The starting design was a 68-residue helical minibinder against a bacterial RNase H type-1 domain-containing protein.

Target sequence: MIIYTDGGSRGNPGKAALGVVFCNEKGQTIKEYSEYLGDNLTNNEAEYLAVIFALKKFKLLFSKELAKKSELEIRSDSELIVRQLKAEYKILEEKIQKLFLEVWNLKFDFGKIKFKLIKREKNKQADFLVNQALDSQSKSQTLI

Starting binder: QTPREWARRFLNAFSSPELKKSAISVLKRAKERGNGEEIKAILKYLSGDEYKDLSDEEIKEIVDLLDQ

Folding the sequences together gives this model.
Amino acid sequence: MIIYTDGGSRGNPGKAALGVVFCNEKGQTIKEYSEYLGDNLTNNEAEYLAVIFALKKFKLLFSKELAKKSELEIRSDSELIVRQLKAEYKILEEKIQKLFLEVWNLKFDFGKIKFKLIKREKNKQADFLVNQALDSQSKSQTLI
Amino acid sequence: QTPREWARRFLNAFSSPELKKSAISVLKRAKERGNGEEIKAILKYLSGDEYKDLSDEEIKEIVDLLDQ
Repeated sequence: MIIYTDGGSRGNPGKAALGVVFCNEKGQTIKEYSEYLGDNLTNNEAEYLAVIFALKKFKLLFSKELAKKSELEIRSDSELIVRQLKAEYKILEEKIQKLFLEVWNLKFDFGKIKFKLIKREKNKQADFLVNQALDSQSKSQTLI
Repeated sequence: QTPREWARRFLNAFSSPELKKSAISVLKRAKERGNGEEIKAILKYLSGDEYKDLSDEEIKEIVDLLDQ
């Protein structure tokens, strides 16, 4: 299964959201998620939280047992987080170290996890879902 | 440097008890899978310390010491 992830914040740090798209090997969308993450988050924190969400959601949709037999390819347009998750870049920020360790702990529930860097124009649907969640948060603040 | 000194350096790289616990949990799970390269990656890229080419035995001893 191929999973597209994106995360972003307005303000960096600021209000953040994630977008996640589950695809089969033919590139057909199986499931999409658009989720608000909260305030005071950086872009990089949101990117990590999108990956964490995707792995946790897989186990909820398909079970922990199926996850152990599954090979997933996580696609992201963030070179930094892909390099960090592949253990190619040092991680010096404690908040990112915590998120990195959460991803690596989750990896052990799966058969195999691959991280793939993709170009931003190949991640448009995940980007759209991020903005959808952020826009929905703004609308929810219009009433008493 | 000894495995004990490497373990001490690893623990000193983390400022919070929760981060240390998470790092130790990941290392234990990597050891259970027999994945020495993941252990080396975690030791090298999270601690800020340079871990030279450690043997599988030295890696096992480091993880065992962290469990104490």

The binder's second helix lay along the target helix bearing Leu101, Trp104 and Phe108, with the preceding loop beside target Glu94. Its third helix reached from target Lys107 to the loop around target Lys90. All mutations below were in the binder. The structures and binding effects came from computation, not experiment.

## Mutant 1: position 26

Valine 26 to alanine shortened a second-helix side chain that rested on target Trp104, Asn105 and Phe108. The modelled interaction got weaker. No reliable placement emerged, but alanine probably left this largely nonpolar patch underfilled.

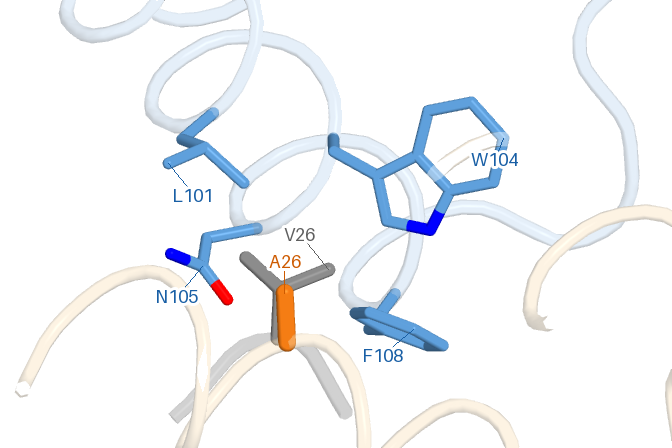
Valine 26 to alanine (old side chain gray, new orange), with target Leu101, Trp104, Asn105 and Phe108 in blue. Only one of the repeated predictions is pictured each time, with dashes for its possible hydrogen bonds; the text follows the consensus of the predictions, so the two can differ.

## Mutant 2: positions 15, 33 and 41

Serine 15 to isoleucine, arginine 33 to glutamine and alanine 41 to glycine came together. The serine had hydrogen-bonded to target Glu94, the arginine had touched target Phe108 and bonded to the Phe110 backbone, and the alanine had grazed target Ala87 and Trp104. Computed binding was essentially unchanged, and the starting design remained the current lead. Those hydrogen bonds disappeared, though contact with Glu94 and Phe108 persisted. Individual effects may have cancelled.

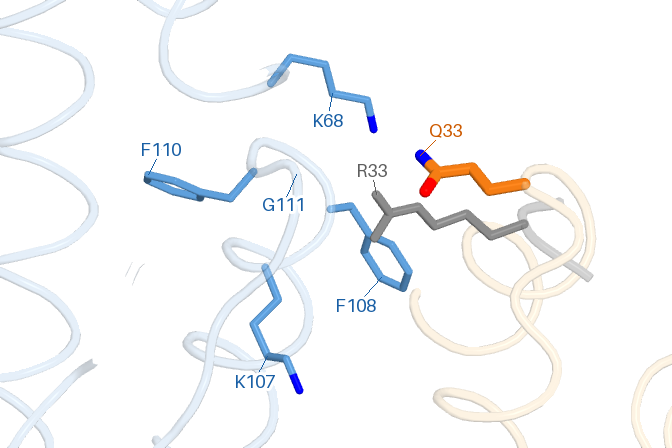
Arginine 33 to glutamine, near target Phe108 and Phe110.

## Mutant 3: position 23

Alanine 23 to valine enlarged a second-helix residue facing target Leu101. This was computed to be unfavorable. The binding geometry became uncertain, perhaps because a branched side chain lacked room between the helices.

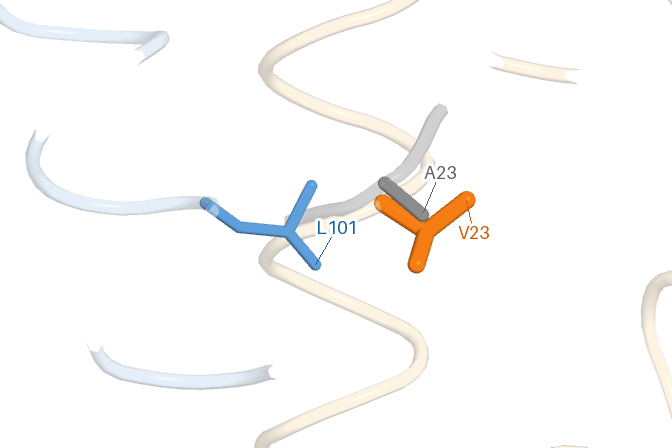
Alanine 23 to valine, opposite target Leu101.

## Mutant 4: position 42

Isoleucine 42 to phenylalanine altered a third-helix contact with target Trp104. The modelled interaction got much stronger, making this the current lead. The ring reached target Phe100 and Leu101 as well as Trp104, apparently filling a hydrophobic hollow. Binder Ser22 and the Val26 backbone also gained hydrogen bonds to target Asn105.

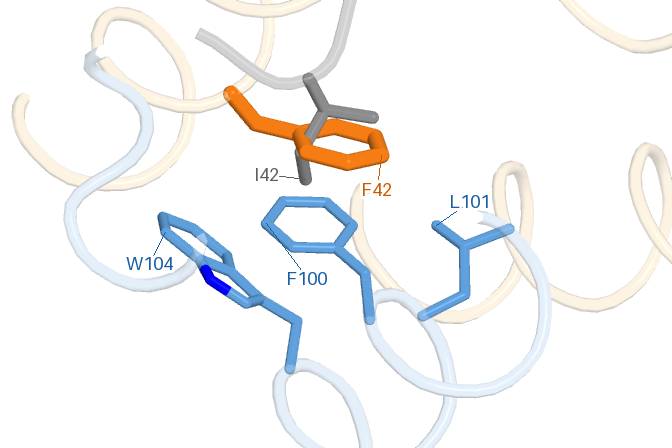
Isoleucine 42 to phenylalanine, with target Phe100, Leu101 and Trp104.

## Mutant 5: positions 16, 23 and 42

This mutant combined serine 16 to isoleucine, alanine 23 to glutamine and phenylalanine 42 to tyrosine. The old residues had, respectively, brushed target Glu94, touched Leu101 and occupied the hollow. The set was computed to be highly unfavorable and could not be placed reliably. Crowding or burial of polar groups was plausible, but no single mutation could be blamed.

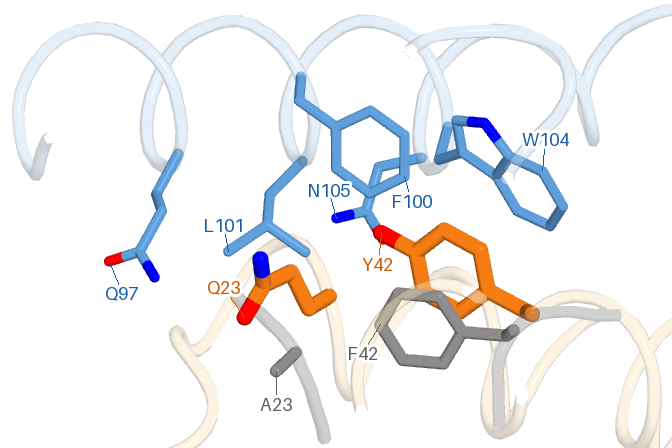
Phenylalanine 42 to tyrosine and alanine 23 to glutamine, overlaid on the earlier pose near target Phe100, Leu101 and Trp104.

## Mutant 6: position 29

Arginine 29 to tyrosine replaced a second-helix residue that formed a salt bridge with target Asp109, bonded to the Asn105 backbone and leaned on Phe108. The modelled interaction got far weaker. No trustworthy arrangement was found, possibly because a neutral ring could not reproduce the charge pairing.

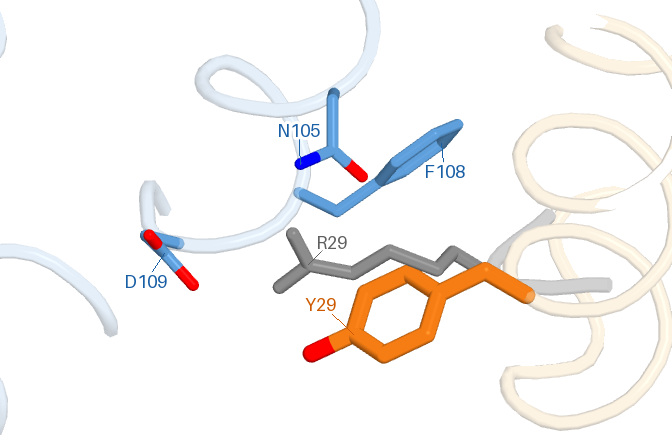
Arginine 29 to tyrosine, beside target Asn105, Phe108 and Asp109.

## Mutant 7: position 42

Phenylalanine 42 to tryptophan enlarged the ring lying against target Phe100, Leu101 and Trp104. It was computed to be strongly unfavorable. The binder's position was unresolved, and the indole may have been too bulky for the hollow.

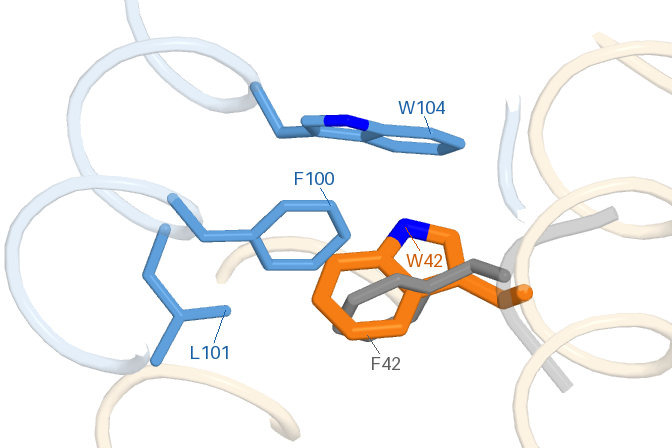
Phenylalanine 42 to tryptophan, with target Phe100, Leu101 and Trp104.

## Mutant 8: position 26

Valine 26 to threonine exchanged a methyl for a hydroxyl in a side chain touching target Trp104. A much weaker modelled interaction followed. Threonine contacted target Trp104 and Phe108 and hydrogen-bonded to Asn105, while binder Ser22 lost its bonds to that asparagine. Removing water from the hydroxyl may have cost more than its bonding returned.

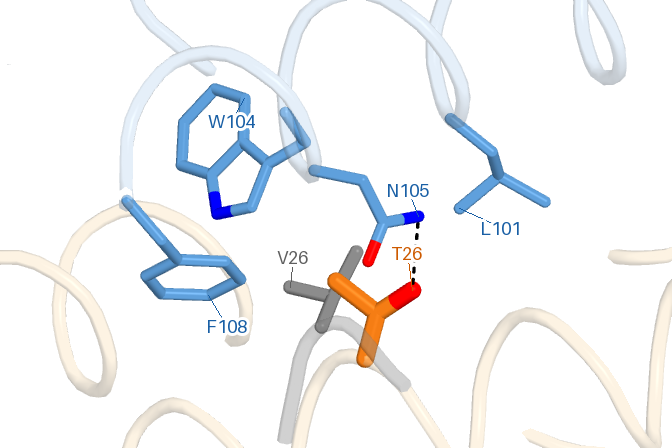
Valine 26 to threonine, near target Trp104, Asn105 and Phe108.

## Mutant 9: position 42

Phenylalanine 42 to leucine offered an aliphatic replacement for the ring against target Phe100, Leu101 and Trp104. The modelled interaction got weaker. Leucine kept the aromatic neighbors but missed Leu101, suggesting that, like isoleucine, it filled the hollow incompletely.

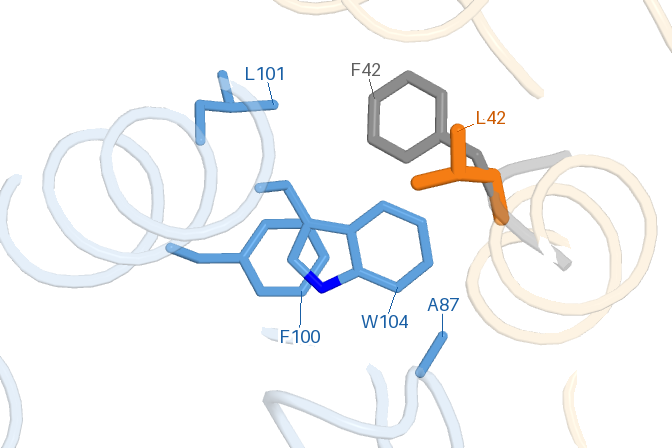
Phenylalanine 42 to leucine, among target Ala87, Phe100, Leu101 and Trp104.

## Mutant 10: position 19

Leucine 19 to glutamine changed a second-helix residue lying against target Glu94 and Lys98. The mutation was computed to be unfavorable. Glutamine bonded to the target's Glu94 backbone and touched Leu101, but leucine probably better suited the hydrocarbon stems of the charged side chains.

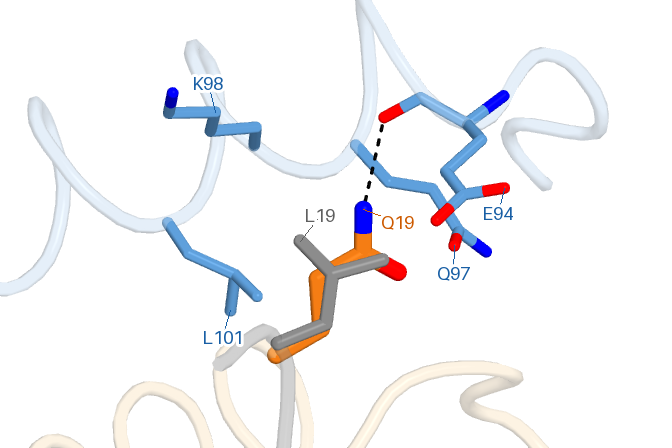
Leucine 19 to glutamine, with target Glu94, Gln97, Lys98 and Leu101.

## Mutant 11: position 38

Glutamate 38 to methionine replaced a third-helix residue that paired with target Lys107 and touched Phe108. In the model, the interaction got weaker. Methionine lay against target Trp104, Lys107 and Phe108, which apparently did not make up for the salt bridge. Binder Arg33 also came near the similarly charged target Lys68.

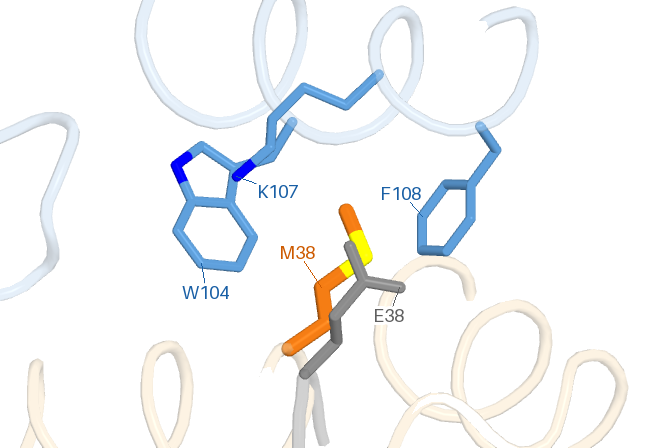
Glutamate 38 to methionine, beside target Trp104, Lys107 and Phe108.

## Mutant 12: position 33

Arginine 33 to methionine altered a second-helix residue that covered target Phe108 and hydrogen-bonded to the Phe110 and Gly111 backbone. This was computed to be very unfavorable. Of these contacts, only Phe108 remained. Glutamine had also lacked the backbone bonds in the neutral mutant 2, so polarity might matter more than those bonds, though the surrounding sequence differed.

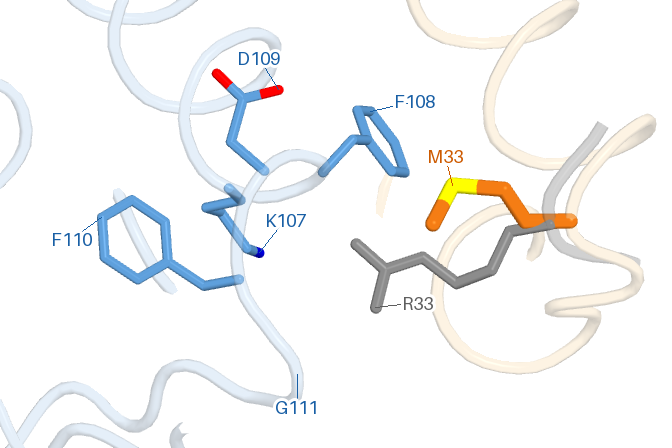
Arginine 33 to methionine, near target Phe108, Phe110 and Gly111.

## Mutant 13: position 29

Arginine 29 to histidine revisited the contact with target Asn105, Phe108 and Asp109. The modelled interaction weakened. Histidine retained Phe108 but lost the hydrogen bond and salt bridge, probably because it is shorter and mostly uncharged.

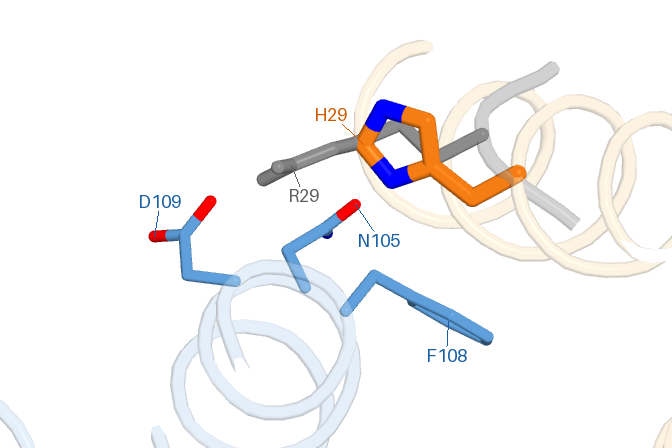
Arginine 29 to histidine, with target Asn105, Phe108 and Asp109.

## Mutant 14: position 13

Alanine 13 to glycine trimmed a first-helix residue that skimmed target Gln97. The computed effect was unfavorable. Glycine made no lasting target contact, and binder Phe14 came away from target Leu101. Added flexibility may have loosened the end of the helix.

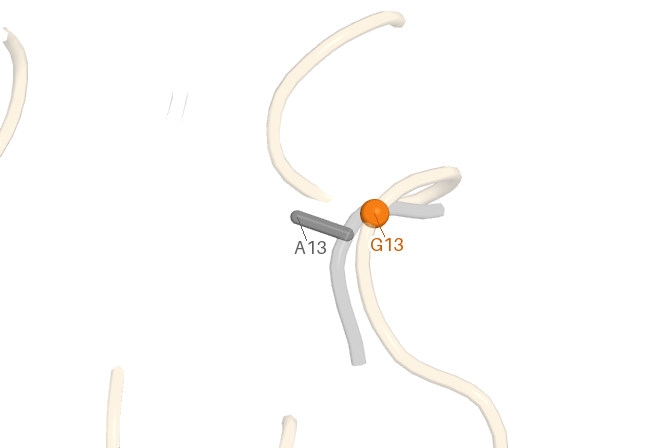
Alanine 13 to glycine, with no target residue near enough to draw.

## Mutant 15: positions 29, 33 and 45

Arginine 29 to asparagine and arginine 33 to phenylalanine accompanied tyrosine 45 to arginine. The arginines had made polar contacts around target Phe108, and the tyrosine had rested on target Lys90, Ile91 and Phe100. Together they made the modelled interaction far weaker, with no dependable complex. Losing the salt bridge to target Asp109 may have contributed, but the effects were inseparable.

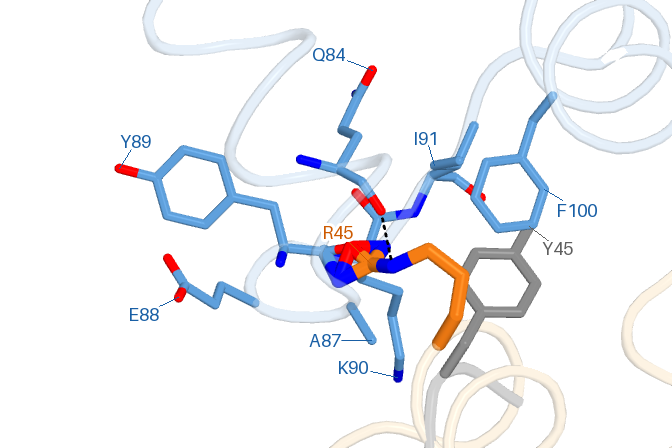
Tyrosine 45 to arginine, near target Lys90, Ile91 and Phe100.

## Mutant 16: position 45

Tyrosine 45 to alanine removed the third-helix ring touching target Lys90, Ile91 and Phe100. It was computed to be favorable and joined Phe42 in the current lead. Alanine nestled against target Ala87 and Phe100 and formed a backbone-to-backbone hydrogen bond with Ile91. Binder Leu46 now reached target Gln97 and Phe100, suggesting that the smaller residue let the helix settle closer.

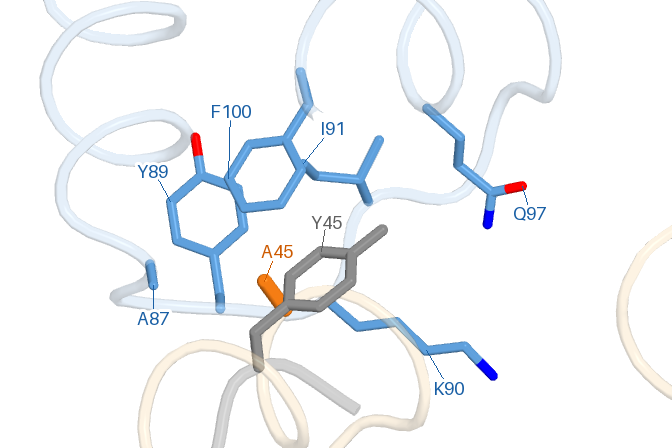
Tyrosine 45 to alanine, with target Ala87, Lys90, Ile91 and Phe100.

## Mutant 17: position 15

Serine 15 to alanine changed the loop residue hydrogen-bonded to target Glu94. The modelled interaction got weaker. Alanine only grazed Glu94, and binder Ser22 and Ser25 lost their bonds to target Asn105. New contacts elsewhere apparently did not compensate.

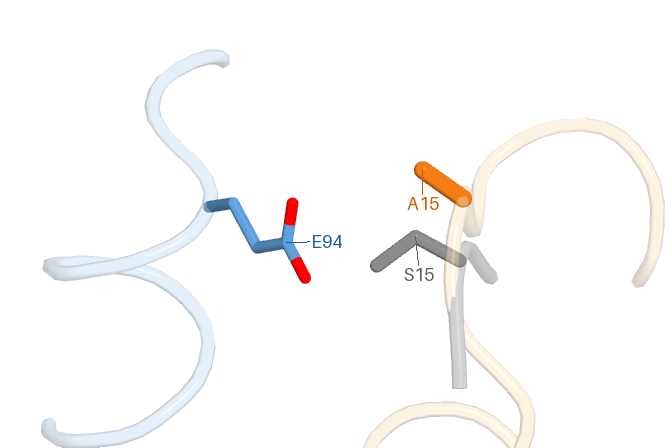
Serine 15 to alanine, beside target Glu94.

## Mutant 18: position 18

Glutamate 18 to lysine reversed the charge of a second-helix residue with no persistent target partner. The reversal was computed to be strongly unfavorable. Lysine found no partner either, so direct contacts did not explain the result. Longer-range repulsion from target Lys98 was one possibility.

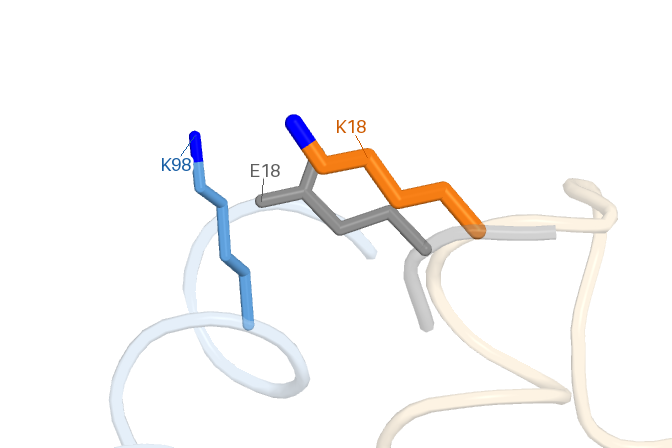
Glutamate 18 to lysine, with target Lys98.

## Mutant 19: positions 14, 15 and 30

Phenylalanine 14 to leucine, serine 15 to alanine and alanine 30 to threonine were combined. In the loop, the phenylalanine had lacked a regular target contact and the serine had bonded to target Glu94, while the second-helix alanine had touched target Phe108. The modelled interaction got much stronger, and this became the current lead.

Binder Thr30 kept the Phe108 contact and hydrogen-bonded to target Trp104. Binder Ala15 sat against target Glu94, and target Gln97 brushed binder Leu14 while bonding to the backbones of binder Ala13 and Ala15. Since serine 15 to alanine alone had been unfavorable, the gain probably required one or both of its companions.

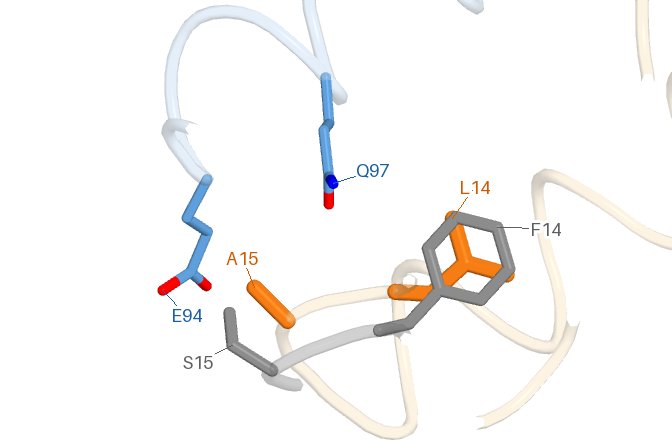
Serine 15 to alanine and phenylalanine 14 to leucine near target Glu94 and Gln97, with the old binder overlaid on the new pose.

## The resulting design

Mutant 19 was the best overall, with far stronger predicted binding than the start and a confidently modelled interface. Its new residues were Leu14, Ala15, Thr30, Phe42 and Ala45.

Final binder: QTPREWARRFLNALASPELKKSAISVLKRTKERGNGEEIKAFLKALSGDEYKDLSDEEIKEIVDLLDQ

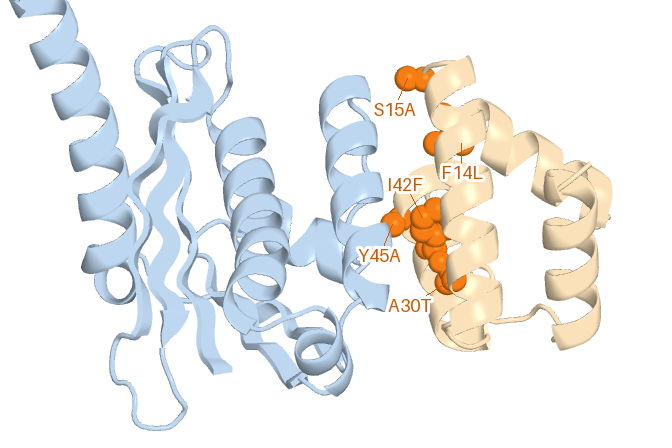
The final complex, target pale blue and binder pale orange, with side chains that differ from the start as orange spheres.

The predictions favored a closely fitted nonpolar center over target Phe100, Leu101 and Trp104. On the binder, that meant phenylalanine at 42 over isoleucine, leucine or tryptophan, valine at 26 over alanine or threonine, and alanine at 23 and 45, with leucine at 19 alongside.

At the rim, they favored binder Arg29 paired with target Asp109, binder Glu38 paired with target Lys107, and arginine over methionine at 33. Binder Leu14, Ala15 and Thr30 were supported only as a set, while the bonds from binder Ser22 to target Asn105 appeared dispensable, being absent from the best design. The predictions argued against glycine at 13, lysine at 18, giving up the salt bridges, and overfilling or underfilling the nonpolar center.